The target was an HTH cro/C1-type domain-containing protein from Shewanella, possibly a single domain of it.

Target sequence: MSNDVLKNIESLESQLLDSLKQLNEVKSELNRSLYKAKYQSLYEISNTAELGKLLSEFRAKERIEVSDIALHSDASRGTITRVLDDPKGTSIATVISVVEALGGKLCIVK

Starting antibody Fv, with the heavy and light chains each numbered sequentially: VH: EVQLVESGGGLMRPGGSLKLSCAASGFTFSEYGMSWVRQTPEKRLEWVAYIHYNGKKQYYADTEKGRFTISRDNAKNTLYLQLSSLKIEDTAMYYCVRERRYTRHFLYWGQGTSVTVSS VL: DIKMTQSPSSMYASLGERVTFTCKASQDVDKSVSWFQQRPGKSPKTLIYRADELLDGVPSRFSGSGSGQDYSLTISSLEYEDMGVYFCLQSYDKISTFGGGTKLELK

Structure prediction before any mutation:
């Protein structure tokens, strides 16, 4: 086995290691971008009033009428108005249905 | 571009059953409420049924209550209408309609599929 | 069910004229009214939703107005391509209902 063959093998190994390093760097950047895209529409709420404010903002942005929310949640217009202000005291089943009527989902992240 | 393509229409006898399909493309199907609307031979438009974007709520016209079933498969981007106990008065062009997101406003219409019920 | 009444069933107009269609609901429908155009041999096409919101791509000569029980669609200057049947729809409650339509013919 000549010195030239050994040098060629070592050069190919170095090129493969460099390529794997580049691939890992690209994968890392891609994962960070996918994470950001995934959580762009994730909203953290600390209390019921924050949820009411967020739902009111969704309604205003999408120009959704209270009557549409009532139809899609099987709740009265009065109940919808209270939920959009602050769902405190409203059953969780009703709150979930209003969130879904506005296109949202309630999630638990651990 | 929004595309809605209905299929499954045909000639039926009274009392028969038929399942209509609507293939959707050009938008995120699972975000939109969908309706079926029919046009009679007399050219009257009649809303038939509605299904919510997540499939959890359905509403039906009083005349169709108990005979028709609306459903959707969000993984296949397809809306369905099951017609049962067909009557001559169910003869119509059946349209698939996409509503405005989160509201009941009919914005985009398919080309229709024809259902004829005769003895 | 909420009844939507369109009258007249047909009307005639000349090119360039201002044309107004009317639709009356049997109760207050809180601007939950849409307007559709159907050309001969074609499926319906949405023009207006929520009484006065023009759908993207619809010519600006179309406009809608109304509140309560009374709604209208106006073509400011009639063009040949505007011939067809115009329908209104209420979507205020769980059951949506169409008006009977008004056919627009060239004079």
């Amino acid at each position: 086995m000549s010195n030239d063959v050994l040098k060629n093998i070592e050069s190919l190994e170095s090129q493969l290691l460099d390529s794997l390093k580049q691939l890992n760097e690209v994968k890392s950047e891609l994962n960070r971008s996918l994470y950001k895209a995934k959580y762009q529409s994730l909203y953290e709420i600390s209390n019921t009033a924050e949820l009411g404010k967020l739902l009111s903002e969704f309604r205003a942005k999408e120009r959704i009428e209270v009557s549409d929310i009532a139809l899609h949640s099987d709740a009265s217009r009065g109940t919808i108005t209270r939920v959009l202000d602050d769902p405190k005291g409203t059953s969780i089943a009703t709150v979930i249905s209003v969130v879904e009527a506005l296109g949202g989902k309630l999630c638990i992240v651990k | 571009e929004v595309q809605l393509v209905e299929s499954g229409g045909g000639l039926m006898r009274p009392g028969g059953s038929l399942k209509l399909s609507c293939a959707a493309s050009g938008f995120t199907f699972s975000e939109y409420g969908m309706s079926w609307v029919r046009q009679t031979p007399e050219k009257r438009l009649e809303w038939v049924a509605y299904i919510h974007y997540n499939g959890k709520k359905q509403y039906y016209a009083d005349t169709e209550k108990g005979r028709f079933t609306i459903s959707r498969d969000n993984a296949k981007n397809t809306l369905y209408l099951q017609l049962s106990s067909l009557k001559i008065e169910d003869t119509a062009m059946y349209y698939c309609v996409r509503e405005r997101r989160y509201t009941r406003h009919f914005l985009y219409w398919g080309q229709g599929t024809s259902v004829t019920v005769s003895s | 069910d909420i009844k939507m009444t369109q009258s007249p069933s047909s009307m005639y107009a000349s090119l360039g004229e201002r044309v107004t269609f009317t639709c009356k609901a049997s109760q207050d429908v809180d601007k939950s009214v849409s307007w559709f155009q159907q050309r001969p041999g074609k499926s319906p096409k949405t023009l207006i939703y929520r009484a006065d919101e023009l759908l993207d791509g619809v010519p600006s000569r179309f406009s809608g107005s109304g509140s309560g029980q009374d709604y209208s669609l106006t073509i400011s200057s009639l063009e040949y391509e505007d011939m067809g049947v115009y329908f209104c729809l209420q979507s205020y409650d769980k059951i949506s209902t169409f008006g009977g339509g008004t056919k627009l013919e060239l004079k």

All structures and effects described here came from a structure prediction model and its scoring of the interface, and none was confirmed by experiment.

The first mutant, heavy T103M, was a far poorer predicted binder than the starting design. In CDR-H3, the threonine had rested against target I64 and D68, whereas with methionine the model could not place the antibody with confidence. The longer side chain may have lacked room, though there was no reliable structure to show it.

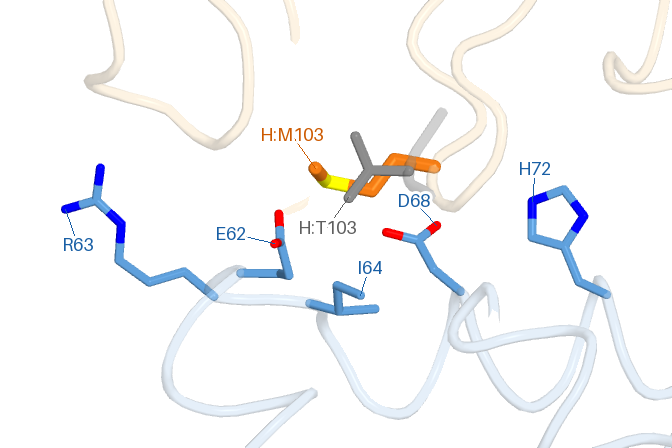
Heavy T103M near target E62, R63, I64, D68 and H72, with the old side chain in gray, the new one in orange and target residues in blue. Only one of the repeated predictions is pictured each time, with dashes for its possible hydrogen bonds; the text follows the consensus of the predictions, so the two can differ.

Heavy N54L, in CDR-H2, was disfavored by the calculation. The asparagine had only grazed target E100, and leucine made fuller contact with it. However, heavy Y53 lost its packing against that glutamate, and heavy K57 drew away from target H72 and S73. Setting a hydrocarbon beside a carboxylate apparently did not repay the disturbance to the loop.

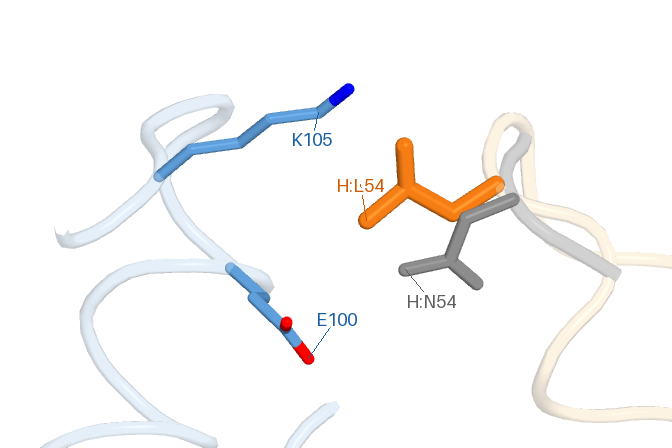
Heavy N54L beside target E100 and K105.

The CDR-H3 pair heavy R101K and R104L was predicted to destabilize the complex severely. R101 had formed a salt bridge with target E62, and R104 had lain at the fringe of target D68 and H72. The mutant gave no dependable binding orientation, so the loss could not be assigned to either the shorter cation at 101 or the removal of charge at 104.

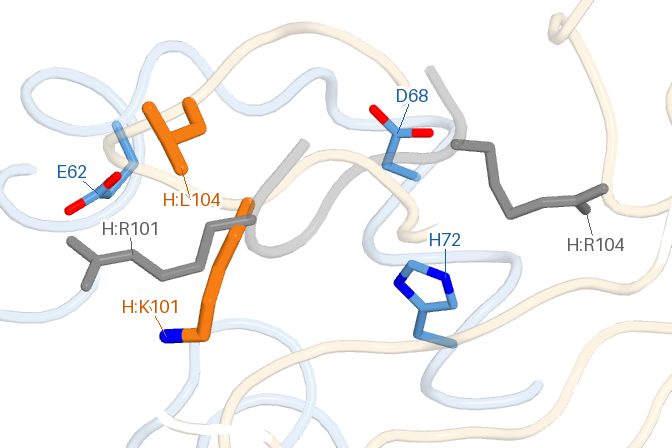
Heavy R101K and R104L, superimposed on the earlier design's pose, with target E62, D68 and H72.

Light S32H was superior by the score and became the parent sequence. This CDR-L1 serine had made no consistent contact, but histidine reached far enough to lie against target E65 and hydrogen-bond to the helical D68. A ring that can donate a hydrogen bond plausibly suited this acidic patch. Contacts around target H72 also shifted: heavy Y59 took over a hydrogen bond from heavy Y50 and heavy R104 moved in, while heavy K57 packed less against target S73 and D74.

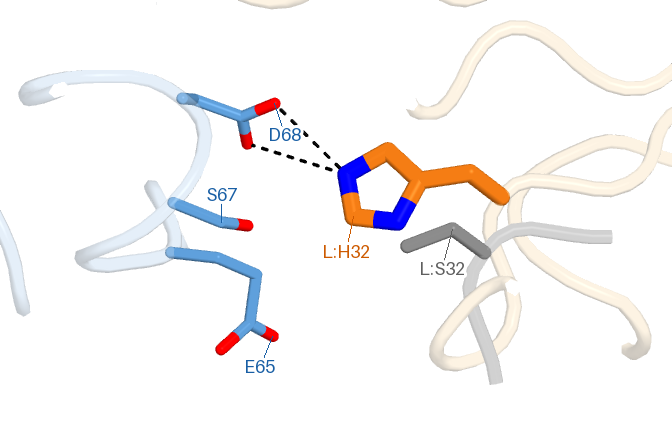
Light S32H with target E65, S67 and D68.

Combining heavy K57R with light Y92G gave a better predicted binder, and both were carried into the parent sequence. The CDR-H2 lysine had touched target H72 and paired with D74. Arginine kept both interactions, and added a hydrogen bond to the H72 backbone and contact with S73, as its broad guanidinium group is equipped to do. In CDR-L3, glycine gave up the tyrosine's hydrogen bond to target R77. Light D30 gained a bond to target S67, and heavy Y50 reclaimed H72 from heavy Y59. The arginine looked the likelier source of the gain, but neither replacement was tested alone.

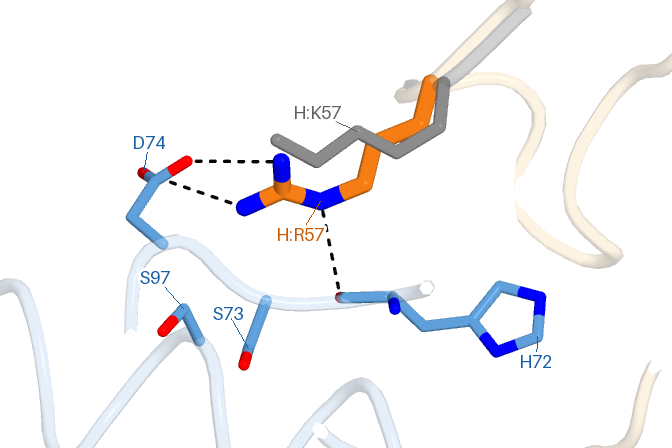
Heavy K57R with target H72, S73, D74 and S97.

Heavy R57Q was strongly disfavored relative to this new parent sequence. Glutamine preserved the hydrogen bond to the backbone of target H72, but neither the packing against H72 and S73 nor the salt bridge to D74. Heavy R104 also slipped off H72. The backbone bond alone was evidently insufficient, suggesting that charge and reach mattered here.

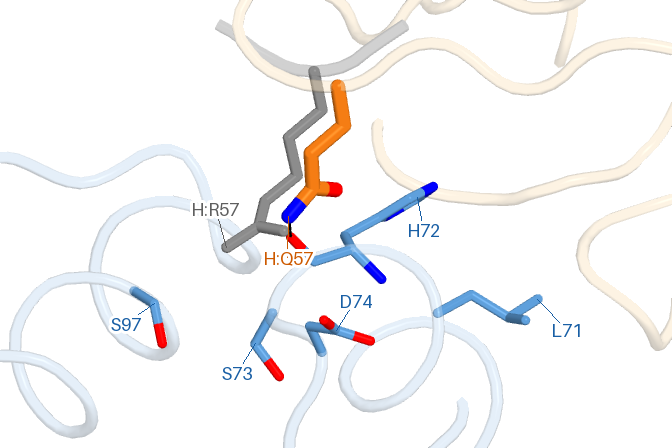
Heavy R57Q with target L71, H72, S73, D74 and S97.

With light D93Y, the design was inferior by the score. Aspartate and tyrosine at this CDR-L3 position both merely brushed target L71, so the ring found no new surface to cover. The contacts did not explain the decline.

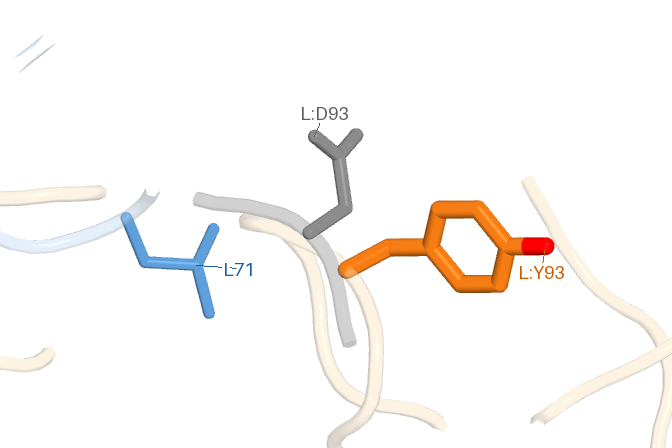
Light D93Y near target L71.

Light D30S together with light E53L was predicted to destabilize the complex. In CDR-L1, D30 had hydrogen-bonded to target S67, and in CDR-L2, E53 had formed a salt bridge with target R63. Neither serine nor leucine engaged the target consistently. Two polar links were therefore lost with nothing in return, although their separate costs were unknown.

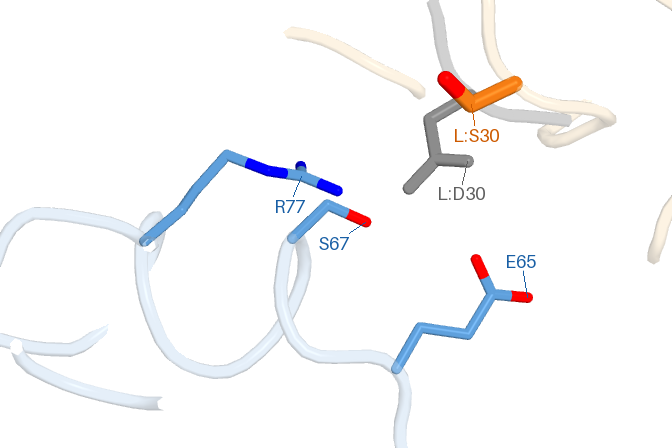
Light D30S with target E65, S67 and R77.

The mutant carrying heavy Y102I and light S91A was a much poorer predicted binder. The CDR-H3 tyrosine had lain across target E62, I64 and G103. Isoleucine kept I64 but otherwise settled against D68, H72, A101 and L102, with its backbone bonded to H72. Meanwhile heavy Y50, Y53 and R100 each lost an interaction, and alanine in CDR-L3 gave up the serine's marginal contact with target L71. Position 102 had gained neighbors, but perhaps by pulling its loop out of register. The light replacement could also have contributed.

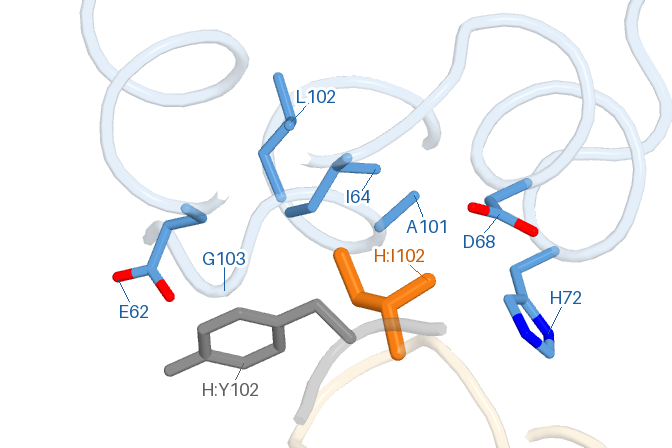
Heavy Y102I with target E62, I64, D68, H72, A101, L102 and G103.

The calculation heavily disfavored heavy Y50K with heavy Y53D, both in CDR-H2. Y50 had stacked against target H72 and hydrogen-bonded to it, while Y53 had covered target E100 and G103 and bonded to the E100 backbone. Lysine and aspartate each only skimmed H72, and heavy R57 and R100 lost backbone hydrogen bonds to the target. Removing two rings probably stripped away much of the fit, and the aspartate may also have been repelled by E100.

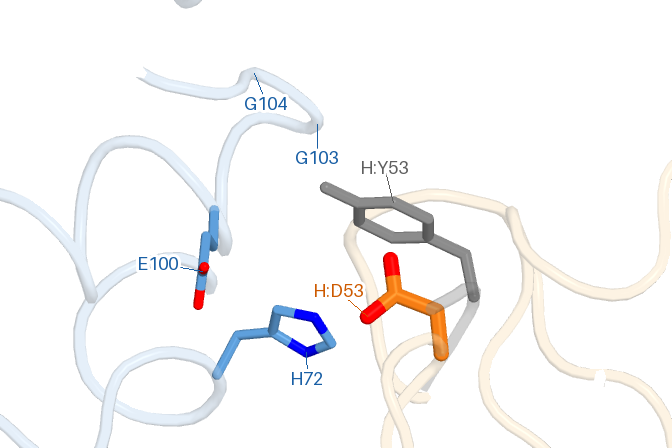
Heavy Y53D with target H72, E100, G103 and G104.

Light S91D with light D93S, which moved a negative charge along CDR-L3, was inferior by the score. Both original residues had been at the edge of target L71. Serine stayed there, while the new aspartate found no lasting partner. Light D30 and H32 lost their hydrogen bonds to target S67 and D68, and heavy Y59 again displaced heavy Y50 at target H72. The damage thus seemed indirect, falling mainly on neighboring CDR-L1.

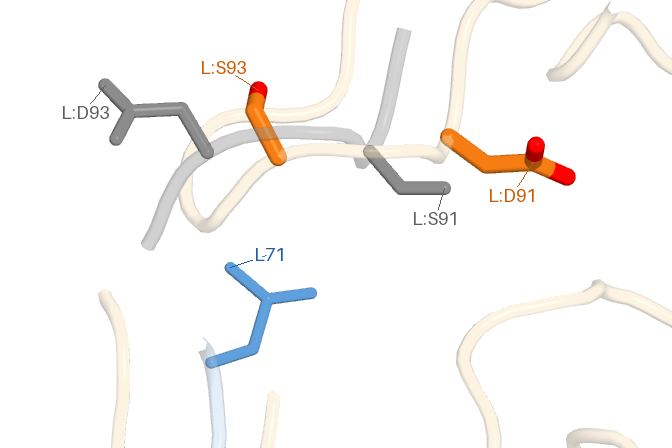
Light S91D and D93S near target L71.

Heavy R57S was predicted to destabilize the complex greatly. Serine kept none of the arginine's contacts with target H72, S73 and D74, and new interactions from heavy H52 to target H72 and from light R50 to target R63 did not compensate. Like glutamine, it pointed to a need for a long cation able to reach D74.

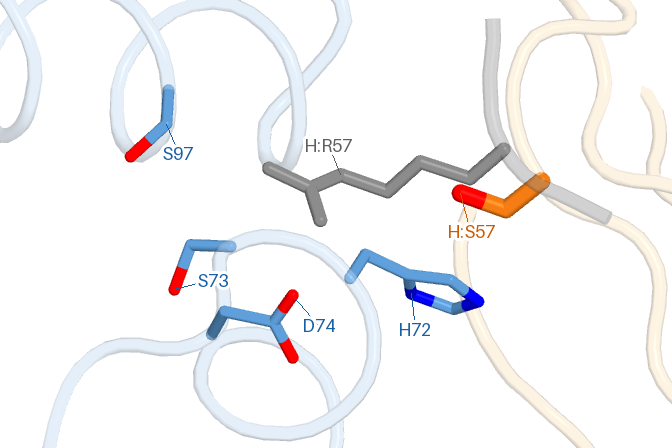
Heavy R57S with target H72, S73, D74 and S97.

The charge reversal heavy R100D produced a far poorer predicted binder. Although this CDR-H3 arginine sat close to the like charge of target R63, it had hydrogen-bonded to the backbone of both E62 and R63. Aspartate formed no salt bridge with R63 and fell out of contact. Heavy R101 lost target E62, heavy Y102 lost G103 and heavy T103 lost I64. The arginine apparently anchored the whole loop, a role that outweighed any repulsion.

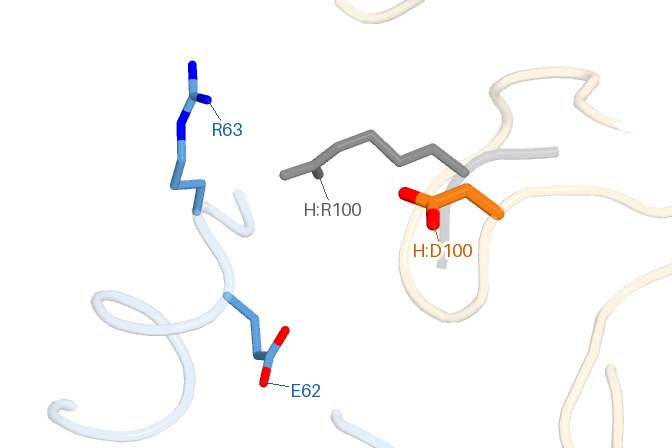
Heavy R100D with target E62 and R63.

Heavy T103I was disfavored by the calculation, though less sharply than methionine had been earlier. Isoleucine, branched like threonine, still met target I64 and D68. However, heavy Y50 lost its hydrogen bond to target H72, and light H32 its packing against D68. Both replacements at 103 were larger and lacked the hydroxyl, so a small polar residue seemed the better fit.

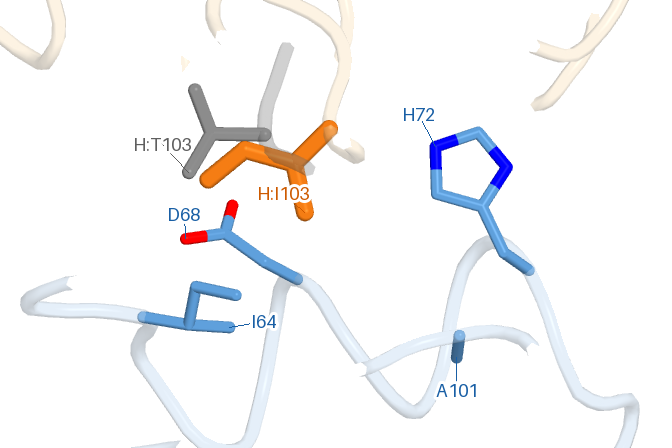
Heavy T103I with target I64, D68, H72 and A101.

Enlarging a CDR-H2 ring with heavy Y53W gave a poorer predicted binder. Tryptophan retained the tyrosine's hydrogen bond to the target E100 backbone and its contact with E100 and G103, and extended to K105. Light H32 even gained a bond to target E65. These contacts offered no clear reason for the result, but more of them did not mean a better design.

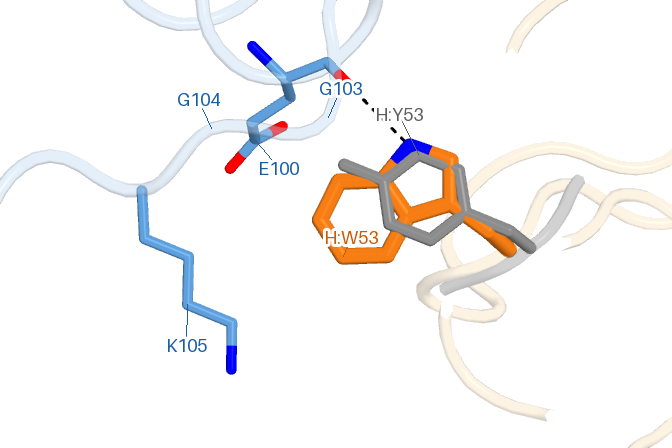
Heavy Y53W with target E100, G103, G104 and K105.

Heavy Y53L paired with heavy R101S was markedly inferior by the score. Leucine still touched target G103 but, unlike tyrosine, made neither contact nor hydrogen bond with E100. Serine abandoned the arginine's salt bridge to target E62, and heavy R100 lost its bond to the R63 backbone. A few new contacts, including heavy Y102 with target F58, did not make up the difference. Either replacement could have been responsible, since each removed a polar anchor.

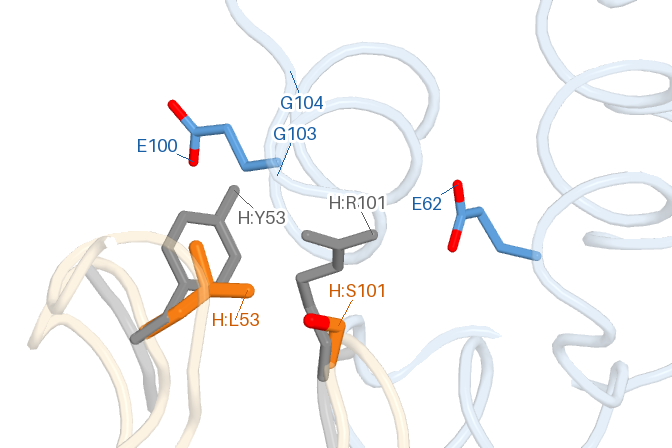
Heavy Y53L and R101S with target E62, E100, G103 and G104.

Heavy Y102F with the reversion light H32S was predicted to destabilize the complex substantially. Phenylalanine held the tyrosine's contacts with target E62, I64 and G103, adding L102 and a bond from its own backbone to H72. Serine, by contrast, lost the histidine's packing and hydrogen bond with target D68, and light D30 let go of target S67. Given the earlier gain from light S32H alone, the reversion probably explained part of the decline, leaving the value of the tyrosine hydroxyl unresolved.

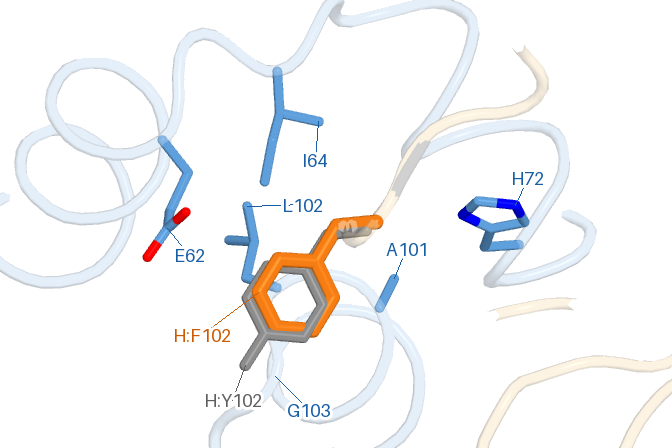
Heavy Y102F with target E62, I64, H72, A101, L102 and G103.

Heavy H52M was favored by the calculation and was retained. Histidine and methionine at this CDR-H2 position both lay against target H72, and no other contact changed. A flexible, nonpolar side chain may have fitted the imidazole more closely than a second imidazole did, but the contacts alone did not establish that.

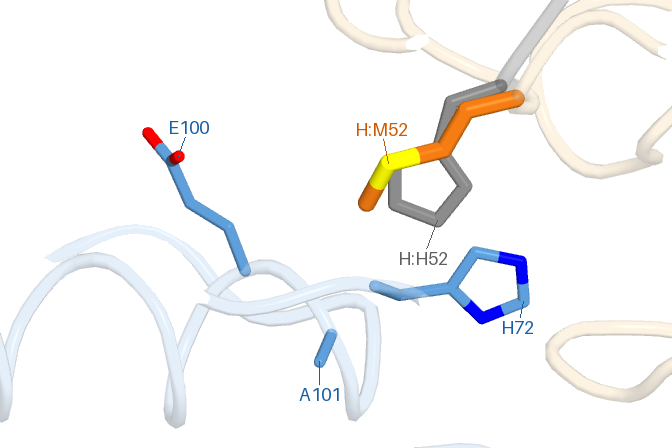
Heavy H52M with target H72, E100 and A101.

That mutant was the best design overall. It carried heavy H52M and K57R with light S32H and Y92G, had a confidently modelled interface, and was a far better predicted binder than the starting Fv.

Final sequence: VH: EVQLVESGGGLMRPGGSLKLSCAASGFTFSEYGMSWVRQTPEKRLEWVAYIMYNGKRQYYADTEKGRFTISRDNAKNTLYLQLSSLKIEDTAMYYCVRERRYTRHFLYWGQGTSVTVSS VL: DIKMTQSPSSMYASLGERVTFTCKASQDVDKHVSWFQQRPGKSPKTLIYRADELLDGVPSRFSGSGSGQDYSLTISSLEYEDMGVYFCLQSGDKISTFGGGTKLELK

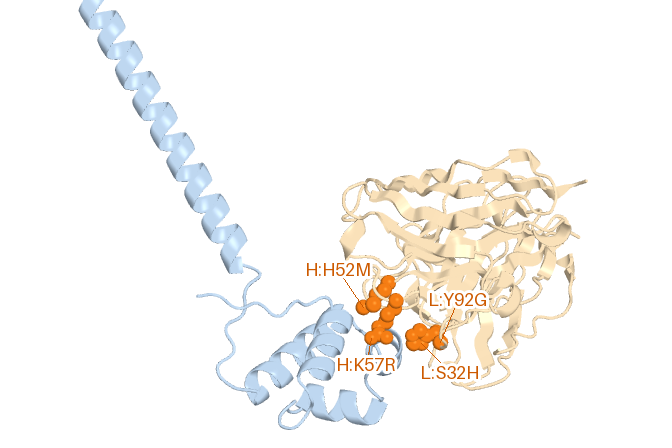
The whole final complex, with the target in pale blue, the binder in pale orange and the side chains that differ from the start as orange spheres.

Taken together, the predictions favored a binder that surrounded target H72 and met the nearby acidic residues with cations and hydrogen-bond donors. Around H72, that meant tyrosine at heavy 50, methionine at heavy 52 and arginine at heavy 57, which also reached target D74. Tyrosine at heavy 53 covered target E100 and G103, beside a salt bridge from heavy K56 to E100. In CDR-H3, the preferred arrangement was arginine at heavy 100 for the backbone of target E62 and R63, arginine at 101 for the E62 carboxylate, an aromatic ring at 102 over I64, and a small threonine at 103. On the light chain, histidine at 32 served target E65 and D68, while D30, R50 and E53 paired with target S67, E65 and R63, respectively. Support for heavy Y50, R101 and Y102 and light D30 and E53 came only from double mutants, and heavy K56 and light R50 were never varied.

The predictions argued against shorter, neutral side chains at heavy 57, an acid at heavy 100, and larger hydrophobic residues at heavy 53, 54 or 103 or light 93. They gave little reward for extra contact as such, especially when it came at the cost of a neighbor's hydrogen bond or salt bridge.